Substitutions in a nanobody against a Stentor coeruleus glutaredoxin domain-containing protein

The target is a glutaredoxin domain-containing protein from Stentor coeruleus.

Target sequence: MGCQYSGYNNNDEIQTNISEPLIDIIKCQFEEYKVLVYSKSDCEDSQKVKQIFRQNDITFEYFEVDNMNEGPQLLVILQKITSRKNPPFVFIKGKFYGSSKEVKNGFASGELSKALLN

Starting nanobody, numbered sequentially along the chain: EVQLVESGGGLVQAGGSLRLSCAASGSLFNVNIMGWYRQAPGKQRVVVASIFSSGAEIYSNSVKGRFTISRDNAKNTVYLQMNSLKPEDTAVYYCWLWKYGSGDYWGQGTQVTVSS

Predicted structure:
Amino acid sequence: MGCQYSGYNNNDEIQTNISEPLIDIIKCQFEEYKVLVYSKSDCEDSQKVKQIFRQNDITFEYFEVDNMNEGPQLLVILQKITSRKNPPFVFIKGKFYGSSKEVKNGFASGELSKALLN
Amino acid sequence: EVQLVESGGGLVQAGGSLRLSCAASGSLFNVNIMGWYRQAPGKQRVVVASIFSSGAEIYSNSVKGRFTISRDNAKNTVYLQMNSLKPEDTAVYYCWLWKYGSGDYWGQGTQVTVSS
Repeated sequence: MGCQYSGYNNNDEIQTNISEPLIDIIKCQFEEYKVLVYSKSDCEDSQKVKQIFRQNDITFEYFEVDNMNEGPQLLVILQKITSRKNPPFVFIKGKFYGSSKEVKNGFASGELSKALLN
Repeated sequence: EVQLVESGGGLVQAGGSLRLSCAASGSLFNVNIMGWYRQAPGKQRVVVASIFSSGAEIYSNSVKGRFTISRDNAKNTVYLQMNSLKPEDTAVYYCWLWKYGSGDYWGQGTQVTVSS
């Protein structure tokens, strides 16, 4: 399931006016890093993803949405783009790869290694 | 409401530098992200760079390494330092601001022309 973000009930008002310029900016961020994780700082699933990457010498960048003033709005955008509710959101080469379940399964199957190389 | 005023545009030779400024005024609480877009003649307006209130910076690939965004939160001003300018950087540059709960605000634009 991913980690819950406790402020989401207040986010319903924000979701009615999704900013296209903001989406464009977030998409630029996806392309800046080979591996990018939007995580939550006290989230077990977020830590599992980071641990898999660290133990396998995979360079990655992360942003902790719960530590950002922009976090609630960023989360709304991420939920729209990915169709997932909770962190972590993992992007590889600018494309949404999955959450902790997909990273774990993709590592075990070798599909994660193929995504990183292509 | 929020008002954005750009300045610093002009004509510069290729390889030169310019510094754009955008001062924000009005109702500025909950301003989370500021940035720059540009529109070249006959093309769509595209992202150049943005900066979050946290200080995180995002650049389009076309300007990365050449342009630097910064902000002065006390003055509610965002800056774009443009180095190693190329003719393809010629465009109207628009200041952009995103405010939590209100949405997008745009400046009127400032012309940057890079001659060979």

Binding was never measured, and every structure and outcome described here is a computed prediction.

According to the prediction, the variant with W96F and D104E binds the target worse than the starting design, which is retained. In the starting binder's CDR3, W96 lies against the target's P21, L22 and I25, while D104 hydrogen-bonds to S19 and touches P21. The substitutions shrink the aromatic ring and lengthen the acid. The variant cannot be placed reliably on the target, and the two effects cannot be separated.

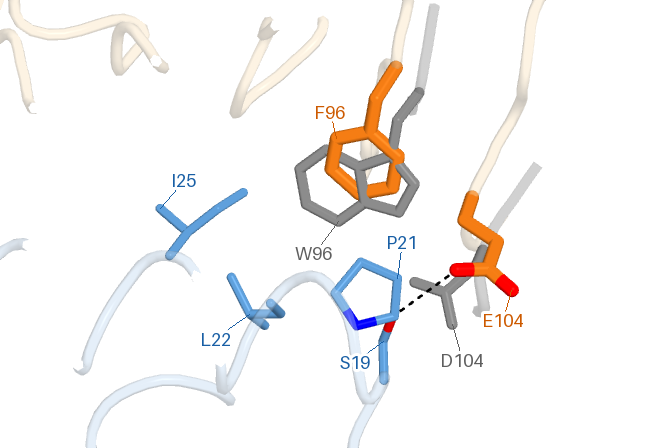
W96F and D104E near target S19, P21, L22 and I25, with old side chains in gray, new ones in orange and target residues in blue. These views use one predicted model apiece and draw its polar contacts as dashes; the text counts only contacts that most of the models share.

Carrying S53Y and W98L, the binder is predicted to bind worse than the starting design. Its S53, in CDR2, only grazes the target's N69 and E70, whereas W98, in CDR3, rests on L22 and Q73. The modelled complex is too uncertain to show new contacts. Crowding by tyrosine or the loss of tryptophan's broad surface could be responsible, and neither substitution is kept.

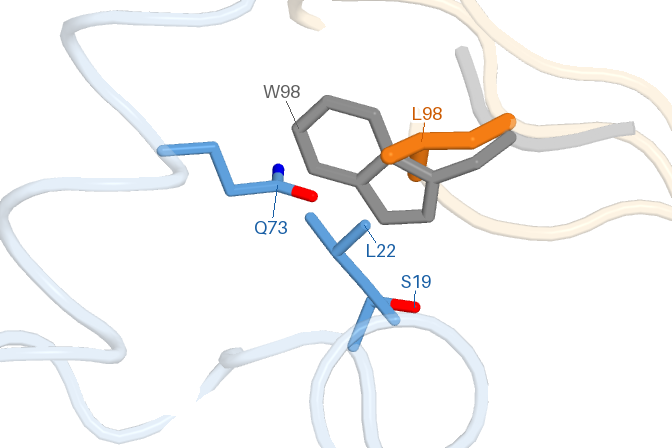
W98L with target S19, L22 and Q73.

Predicted affinity after F52Y and S54D stands far below that of the starting design. Both positions are in CDR2, where F52 leans on the target's E70 and S54 makes only glancing contact with it. No dependable binding mode emerges, and the pair is dropped. Aspartate beside a target glutamate may cause charge repulsion, although this variant does not isolate that effect.

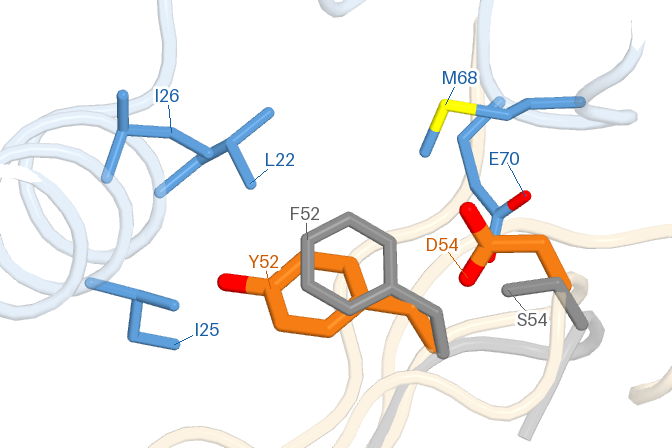
F52Y and S54D, overlaid on the earlier pose, with target L22, I25, I26, M68 and E70.

The prediction has the I58F variant binding worse than the starting design, which remains the best design so far. The binder's I58, in CDR2, fits against I25, C28 and Q29 on a target helix. Phenylalanine is also hydrophobic, but it leaves the binder's position uncertain. A plausible inference is that this patch suits the shape of isoleucine better than a larger, flat ring.

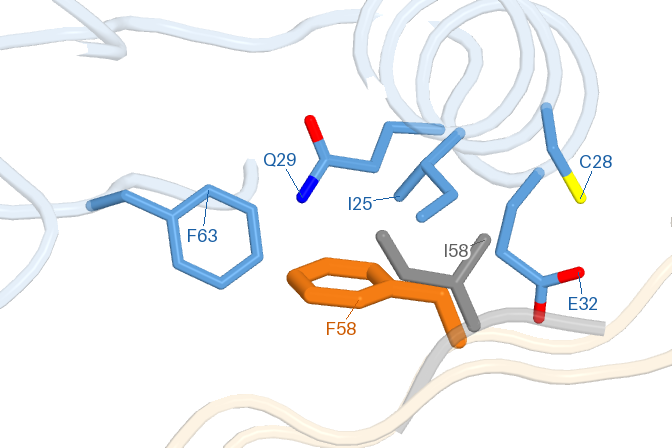
I58F with target I25, C28, Q29, E32 and F63.

With F52R and W98S, the binder is expected to bind far worse than the starting design, and both are discarded. The pair removes two aromatic side chains, F52 from beside the target's E70 and W98 from L22 and Q73. Arginine could in principle pair with E70, but no reliable complex is found to support this. Either loss of nonpolar surface may contribute.

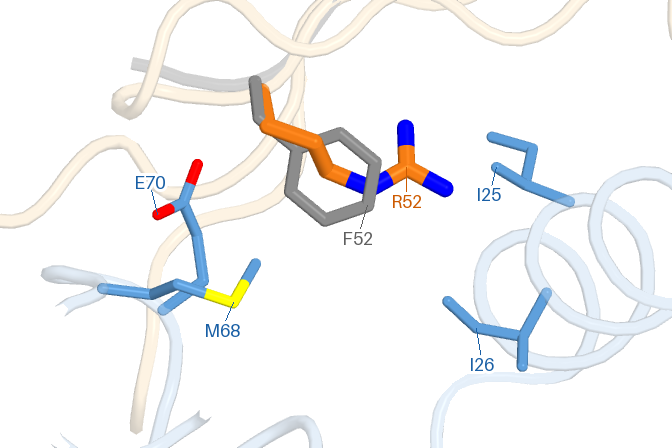
F52R, overlaid on the earlier pose, with target I25, I26, M68 and E70.

Computed affinity after S53T and D104G falls below that of the starting design, so neither is adopted. Threonine adds a methyl group where the binder's S53 only brushes the target's N69 and E70. Glycine removes the side chain with which D104 meets S19 and P21. That deletion is a possible cause, but the variant's placement is uncertain and the substitutions are tested together.

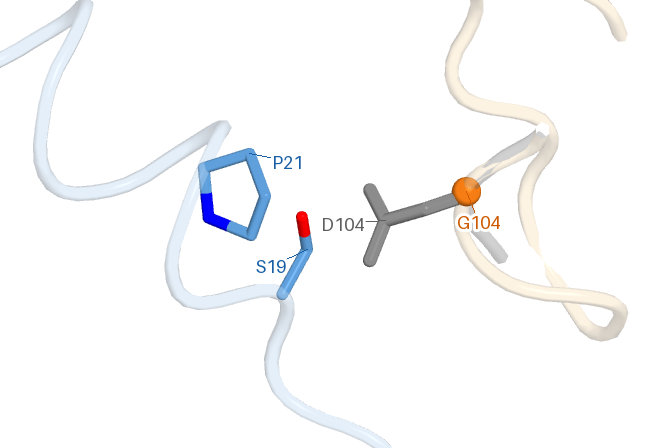
D104G, overlaid on the earlier pose, with target S19 and P21.

According to the prediction, the variant with V31E and F52Y binds far better than the starting design, and it becomes the best design so far. In CDR1, V31 has no consistent partner, whereas E31 reaches the target's N69. F52 touches only E70, while Y52 also lies against Q29, M68 and L74 and hydrogen-bonds to Q29, a bond that phenylalanine's side chain cannot make. The backbone of the binder's I33 gains a hydrogen bond to E70.

Credit cannot be divided between the two substitutions. F52Y also appears in the unfavorable pair with S54D, so its effect evidently depends on, or can be outweighed by, the accompanying change.

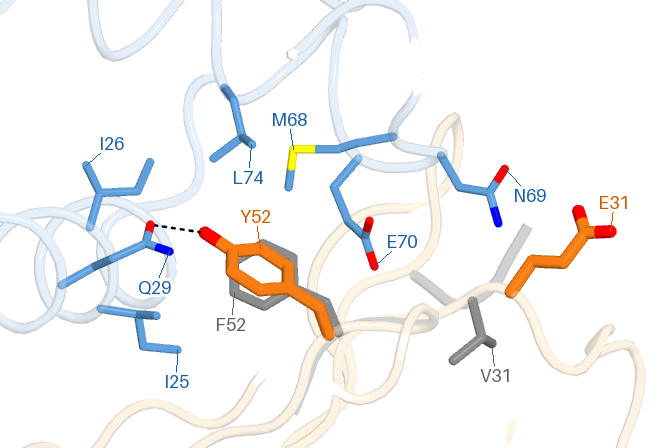
V31E and F52Y with target I25, I26, Q29, M68, N69, E70 and L74.

Carrying D104E, the binder is modelled as binding worse than the best design so far, and D104 is retained. Glutamate preserves the hydrogen bond to the target's S19 and the contact with P21. Elsewhere, however, the binder's I33 loses its backbone bond to E70, and framework residue Y37 loses contact with I25. The extra methylene may maintain the local bond at the cost of slightly displacing the rest of the binder.

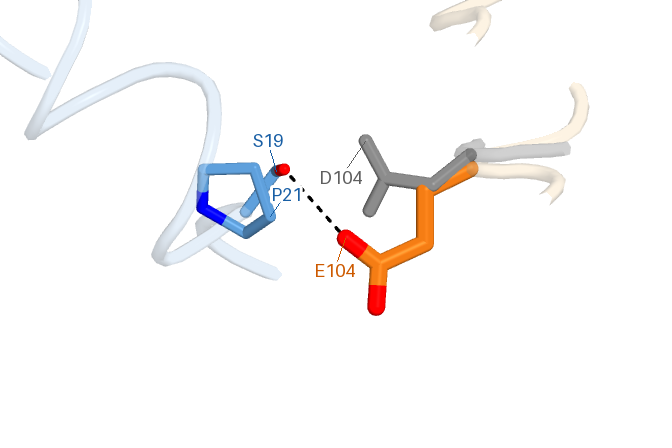
D104E with target S19 and P21.

Predicted affinity after Y52W stands below that of the best design so far, which keeps Y52. Tryptophan still touches the target's M68 and E70, but exchanges L74 and the hydrogen-bonded Q29 for L22, I25 and I26. The binder's I33 loses both its L22 contact and its backbone bond to E70, and W98 parts from E70. The larger ring appears to gain hydrophobic contact at its neighbors' expense.

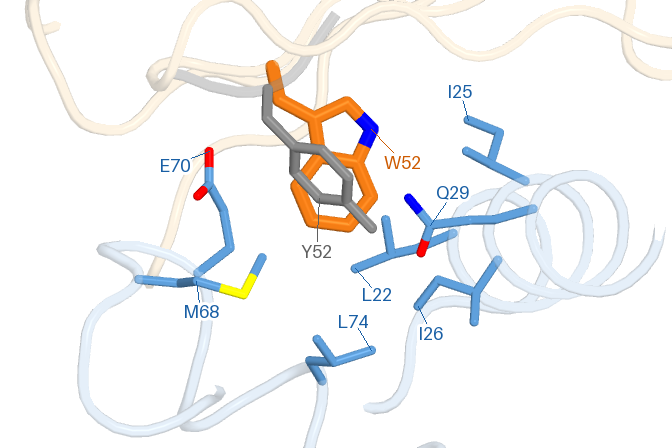
Y52W with target L22, I25, I26, Q29, M68, E70 and L74.

The D104N variant is predicted to bind far worse than the best design so far and is set aside. Asparagine is close to aspartate in size and can also form hydrogen bonds, yet the complex is no longer well defined. This suggests that negative charge matters where the binder meets the target's S19 and P21, perhaps because a carboxylate is the stronger acceptor. The D104 contacts include no salt bridge with the target to explain so large an effect.

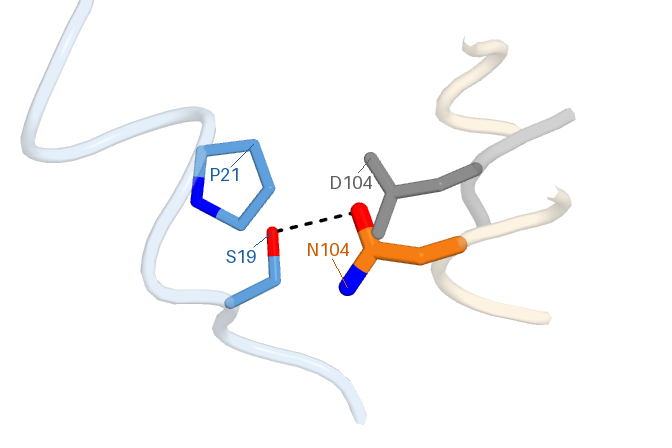
D104N with target S19 and P21.

Bearing E31L and D104F, the binder is expected to bind far worse than the best design so far, and neither is carried forward. Two acidic side chains become hydrophobic, one beside the target's N69 and the other beside S19 and P21. The variant has no trustworthy placement. Phenylalanine cannot reproduce the hydrogen bond to S19, which fits the other results at position 104, but E31L may also contribute.

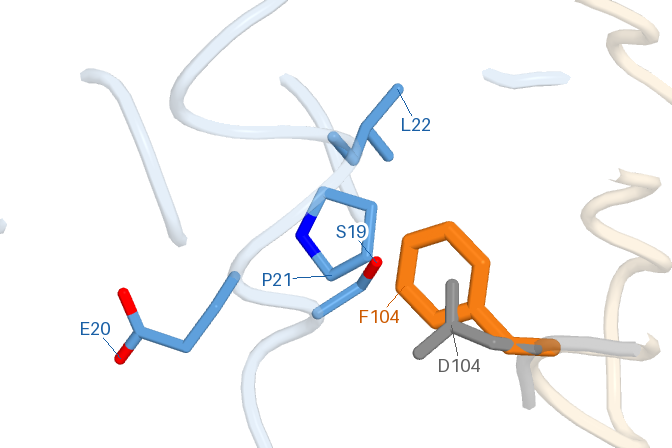
D104F, overlaid on the earlier pose, with target S19, E20, P21 and L22.

Modelled affinity after N32A and Y52R lies far below that of the best design so far, which is unchanged. The binder's N32, in CDR1, has only marginal contact with the target's E70, whereas Y52 engages Q29, M68, E70 and L74. The resulting complex is too uncertain to interpret. Putting a charge at the more extensively engaged position is the likelier cause, though the pair does not establish this.

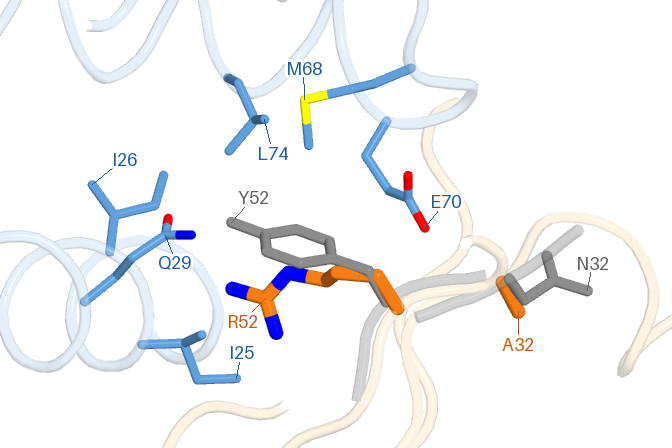
N32A and Y52R, overlaid on the earlier pose, with target I25, I26, Q29, M68, E70 and L74.

According to the prediction, the variant with I58L and W96L binds far worse than the best design so far, and both substitutions are dropped. Leucine moves the branch point of I58, which meets the target's I25, C28 and Q29, and offers much less surface than W96 does to P21, L22 and I25. No reliable arrangement is found. Hydrophobicity alone seems insufficient at one or both of these positions around I25.

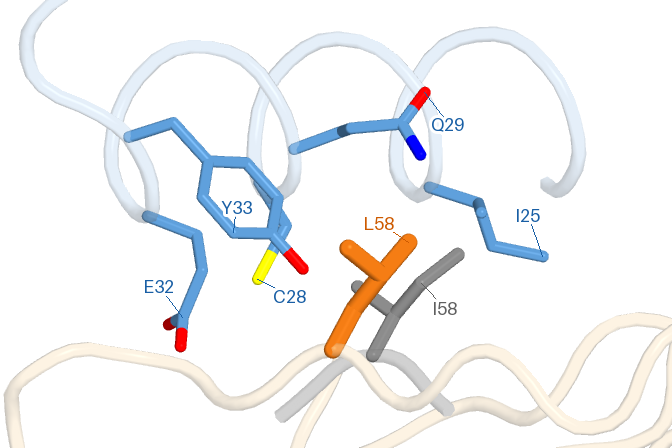
I58L with target I25, C28, Q29, E32 and Y33.

Carrying I33S, the binder is predicted to bind better than the best design so far, and this variant takes its place. I33 touches the target's L22 and E70 and bonds to E70 through its backbone. Serine gives up L22 but keeps the E70 interactions and adds a side-chain hydrogen bond to it. The binder's Y52 now also reaches I25 and F63, while Y37 loses I25 and S53 trades a hydrogen bond to N69 for close contact. A small polar residue probably suits the neighboring glutamate and lets the loops settle around it.

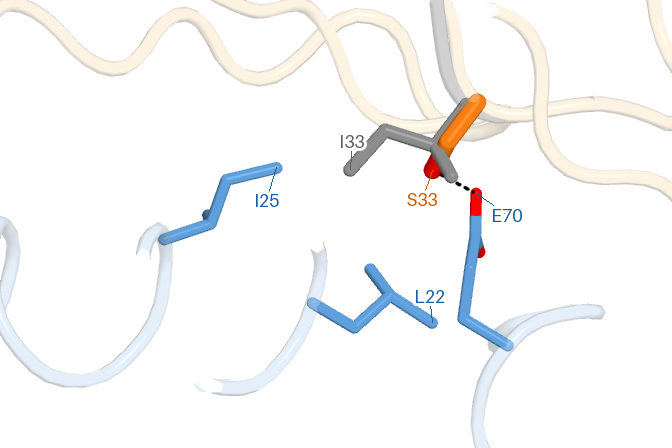
I33S with target L22, I25 and E70.

Computed affinity after S53K and W96Y stands far below that of the best design so far, so the pair is not kept. The binder's S53 touches the target's N69 and hydrogen-bonds to E70 through both backbone and side chain. Lysine, despite a charge complementary to E70, finds no lasting partner. Y96 only grazes K27, leaving the P21, L22 and I25 patch that W96 covers. The binder sits differently on the target, and either substitution could have caused the move.

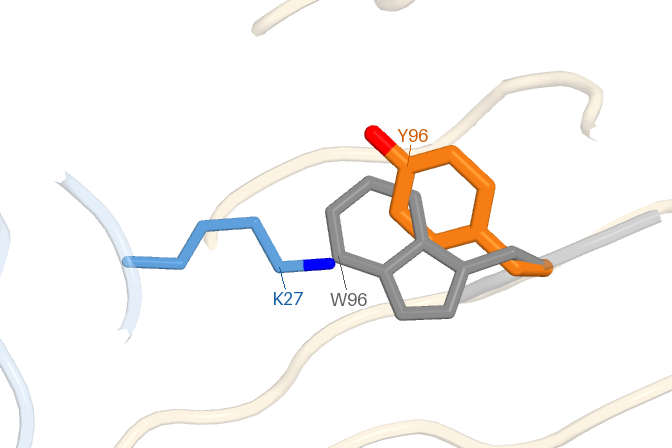
W96Y with target K27, the earlier binder overlaid on the new pose.

The prediction has the Y52R variant binding far worse than the best design so far, which again keeps Y52. Tyrosine here contacts the target's I25, Q29, F63, M68 and E70 and hydrogen-bonds to Q29. With arginine as the only change, the binder cannot be positioned reliably. Although E70 is close, much of this site is nonpolar and probably accommodates a long, charged side chain poorly.

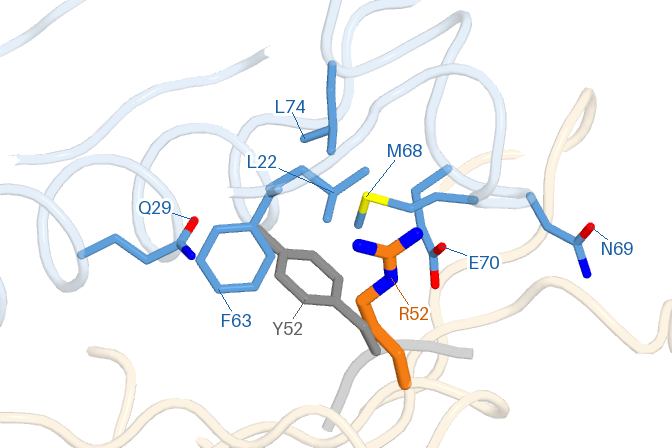
Y52R, overlaid on the earlier pose, with target L22, Q29, F63, M68, N69, E70 and L74.

With E31S, the binder is expected to bind about as well as the best design so far, and the substitution is not adopted. At this stage the binder's residue 31 hydrogen-bonds to the target's N69 through its backbone, and serine does the same. Neither the length nor the charge of glutamate therefore appears necessary.

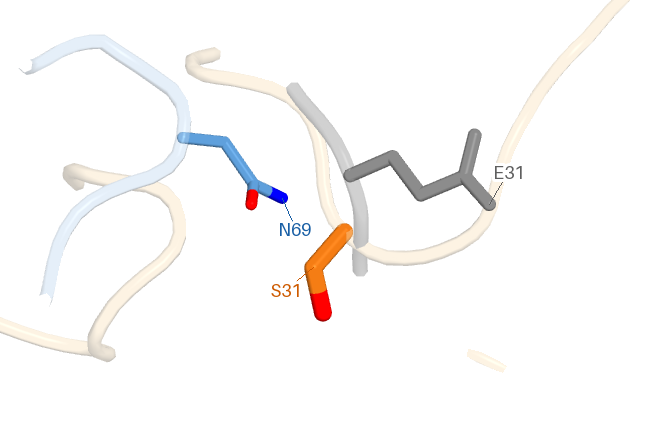
E31S with target N69.

Predicted affinity after E31Q and Y52T stands above that of the best design so far, and both are carried forward. The binder's Q31 keeps the backbone bond to the target's N69. T52 retains I25 and M68 but gives up tyrosine's contacts with Q29, F63 and E70. The binder's Y37 now touches and hydrogen-bonds to D24 in place of its bond to the P21 backbone, while S33 loses a hydrogen bond to E70 and I58 loses Q29.

The contacts do not clearly explain the gain. Compact threonine may let the binder seat differently, and glutamine removes a negative charge facing an acidic region, but neither change is isolated.

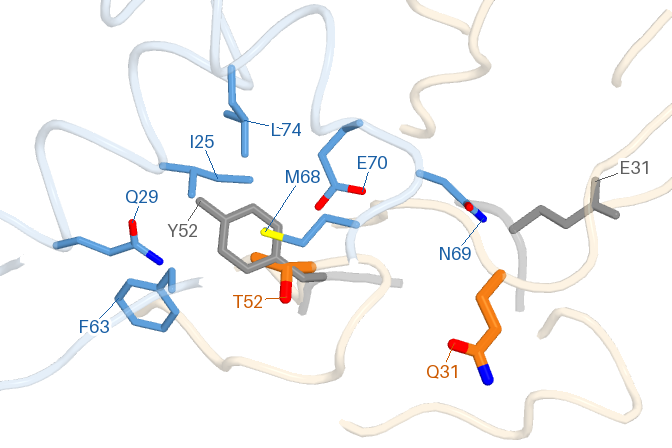
E31Q and Y52T with target I25, Q29, F63, M68, N69, E70 and L74.

According to the prediction, the variant with S33I and T52F binds far worse than the best design so far, and it is discarded. Both substitutions restore starting residues. The binder's I33 touches the target's E70, as serine does, but F52 also rests on E70 instead of reaching I25 and M68. The binder shifts, losing the bond from Q31 to N69 and the Y37 interactions with D24. Y37 returns to the P21 backbone, V47 meets I25 and Y100 meets Q73, evidently without compensating. Together, the two bulkier side chains may obstruct the favored approach.

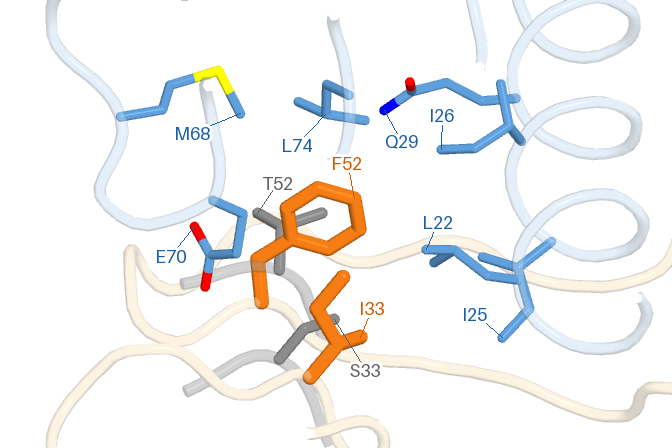
S33I and T52F with target L22, I25, I26, Q29, M68, E70 and L74.

The best design overall differs from the start by V31Q, I33S and F52T. It is predicted to bind far better than the starting nanobody, with a confidently modelled interface.

Final sequence: EVQLVESGGGLVQAGGSLRLSCAASGSLFNQNSMGWYRQAPGKQRVVVASITSSGAEIYSNSVKGRFTISRDNAKNTVYLQMNSLKPEDTAVYYCWLWKYGSGDYWGQGTQVTVSS

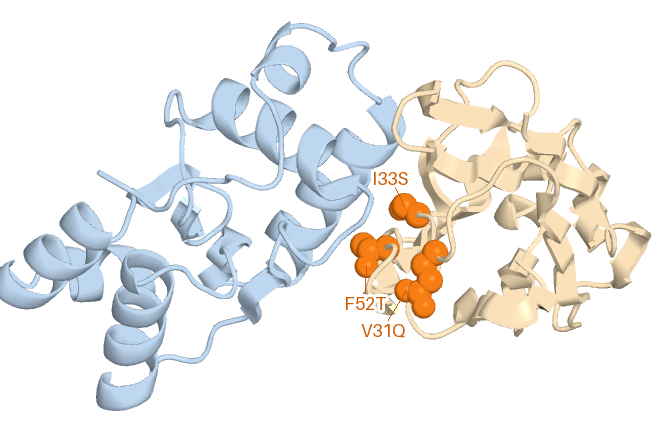
The final complex, with the target in pale blue, the binder in pale orange and side chains that differ from the start as orange spheres.

The predictions favor a binder that covers the target's hydrophobic P21, L22 and I25 with well-fitted side chains. W96 spans all three, W98 extends from L22 to E70 and Q73, and I58 meets I25 and C28. Every variant that replaces one of these fares worse, although only I58F is tested alone. Beside this patch, aspartate is favored at binder position 104 for its bond to the target's S19, and both its length and its charge appear to matter. The binder's Y37, N61 and K64, never varied, add polar interactions with the target's D24, E31 and E32, respectively.

Around the target's M68, N69 and E70, the predictions favor mostly small, uncharged residues. These are serine at binder position 33, serine at 53 for hydrogen bonds to N69 and E70, and threonine at 52 against I25 and M68, with tyrosine also accommodated there. Position 31 acts through its backbone and accepts several polar side chains. The predictions disfavor arginine or tryptophan at 52, phenylalanine at 58, the combination of I33 and F52, and every replacement tried for D104. They also give no support to adding positive charge simply because the target's E70 is nearby.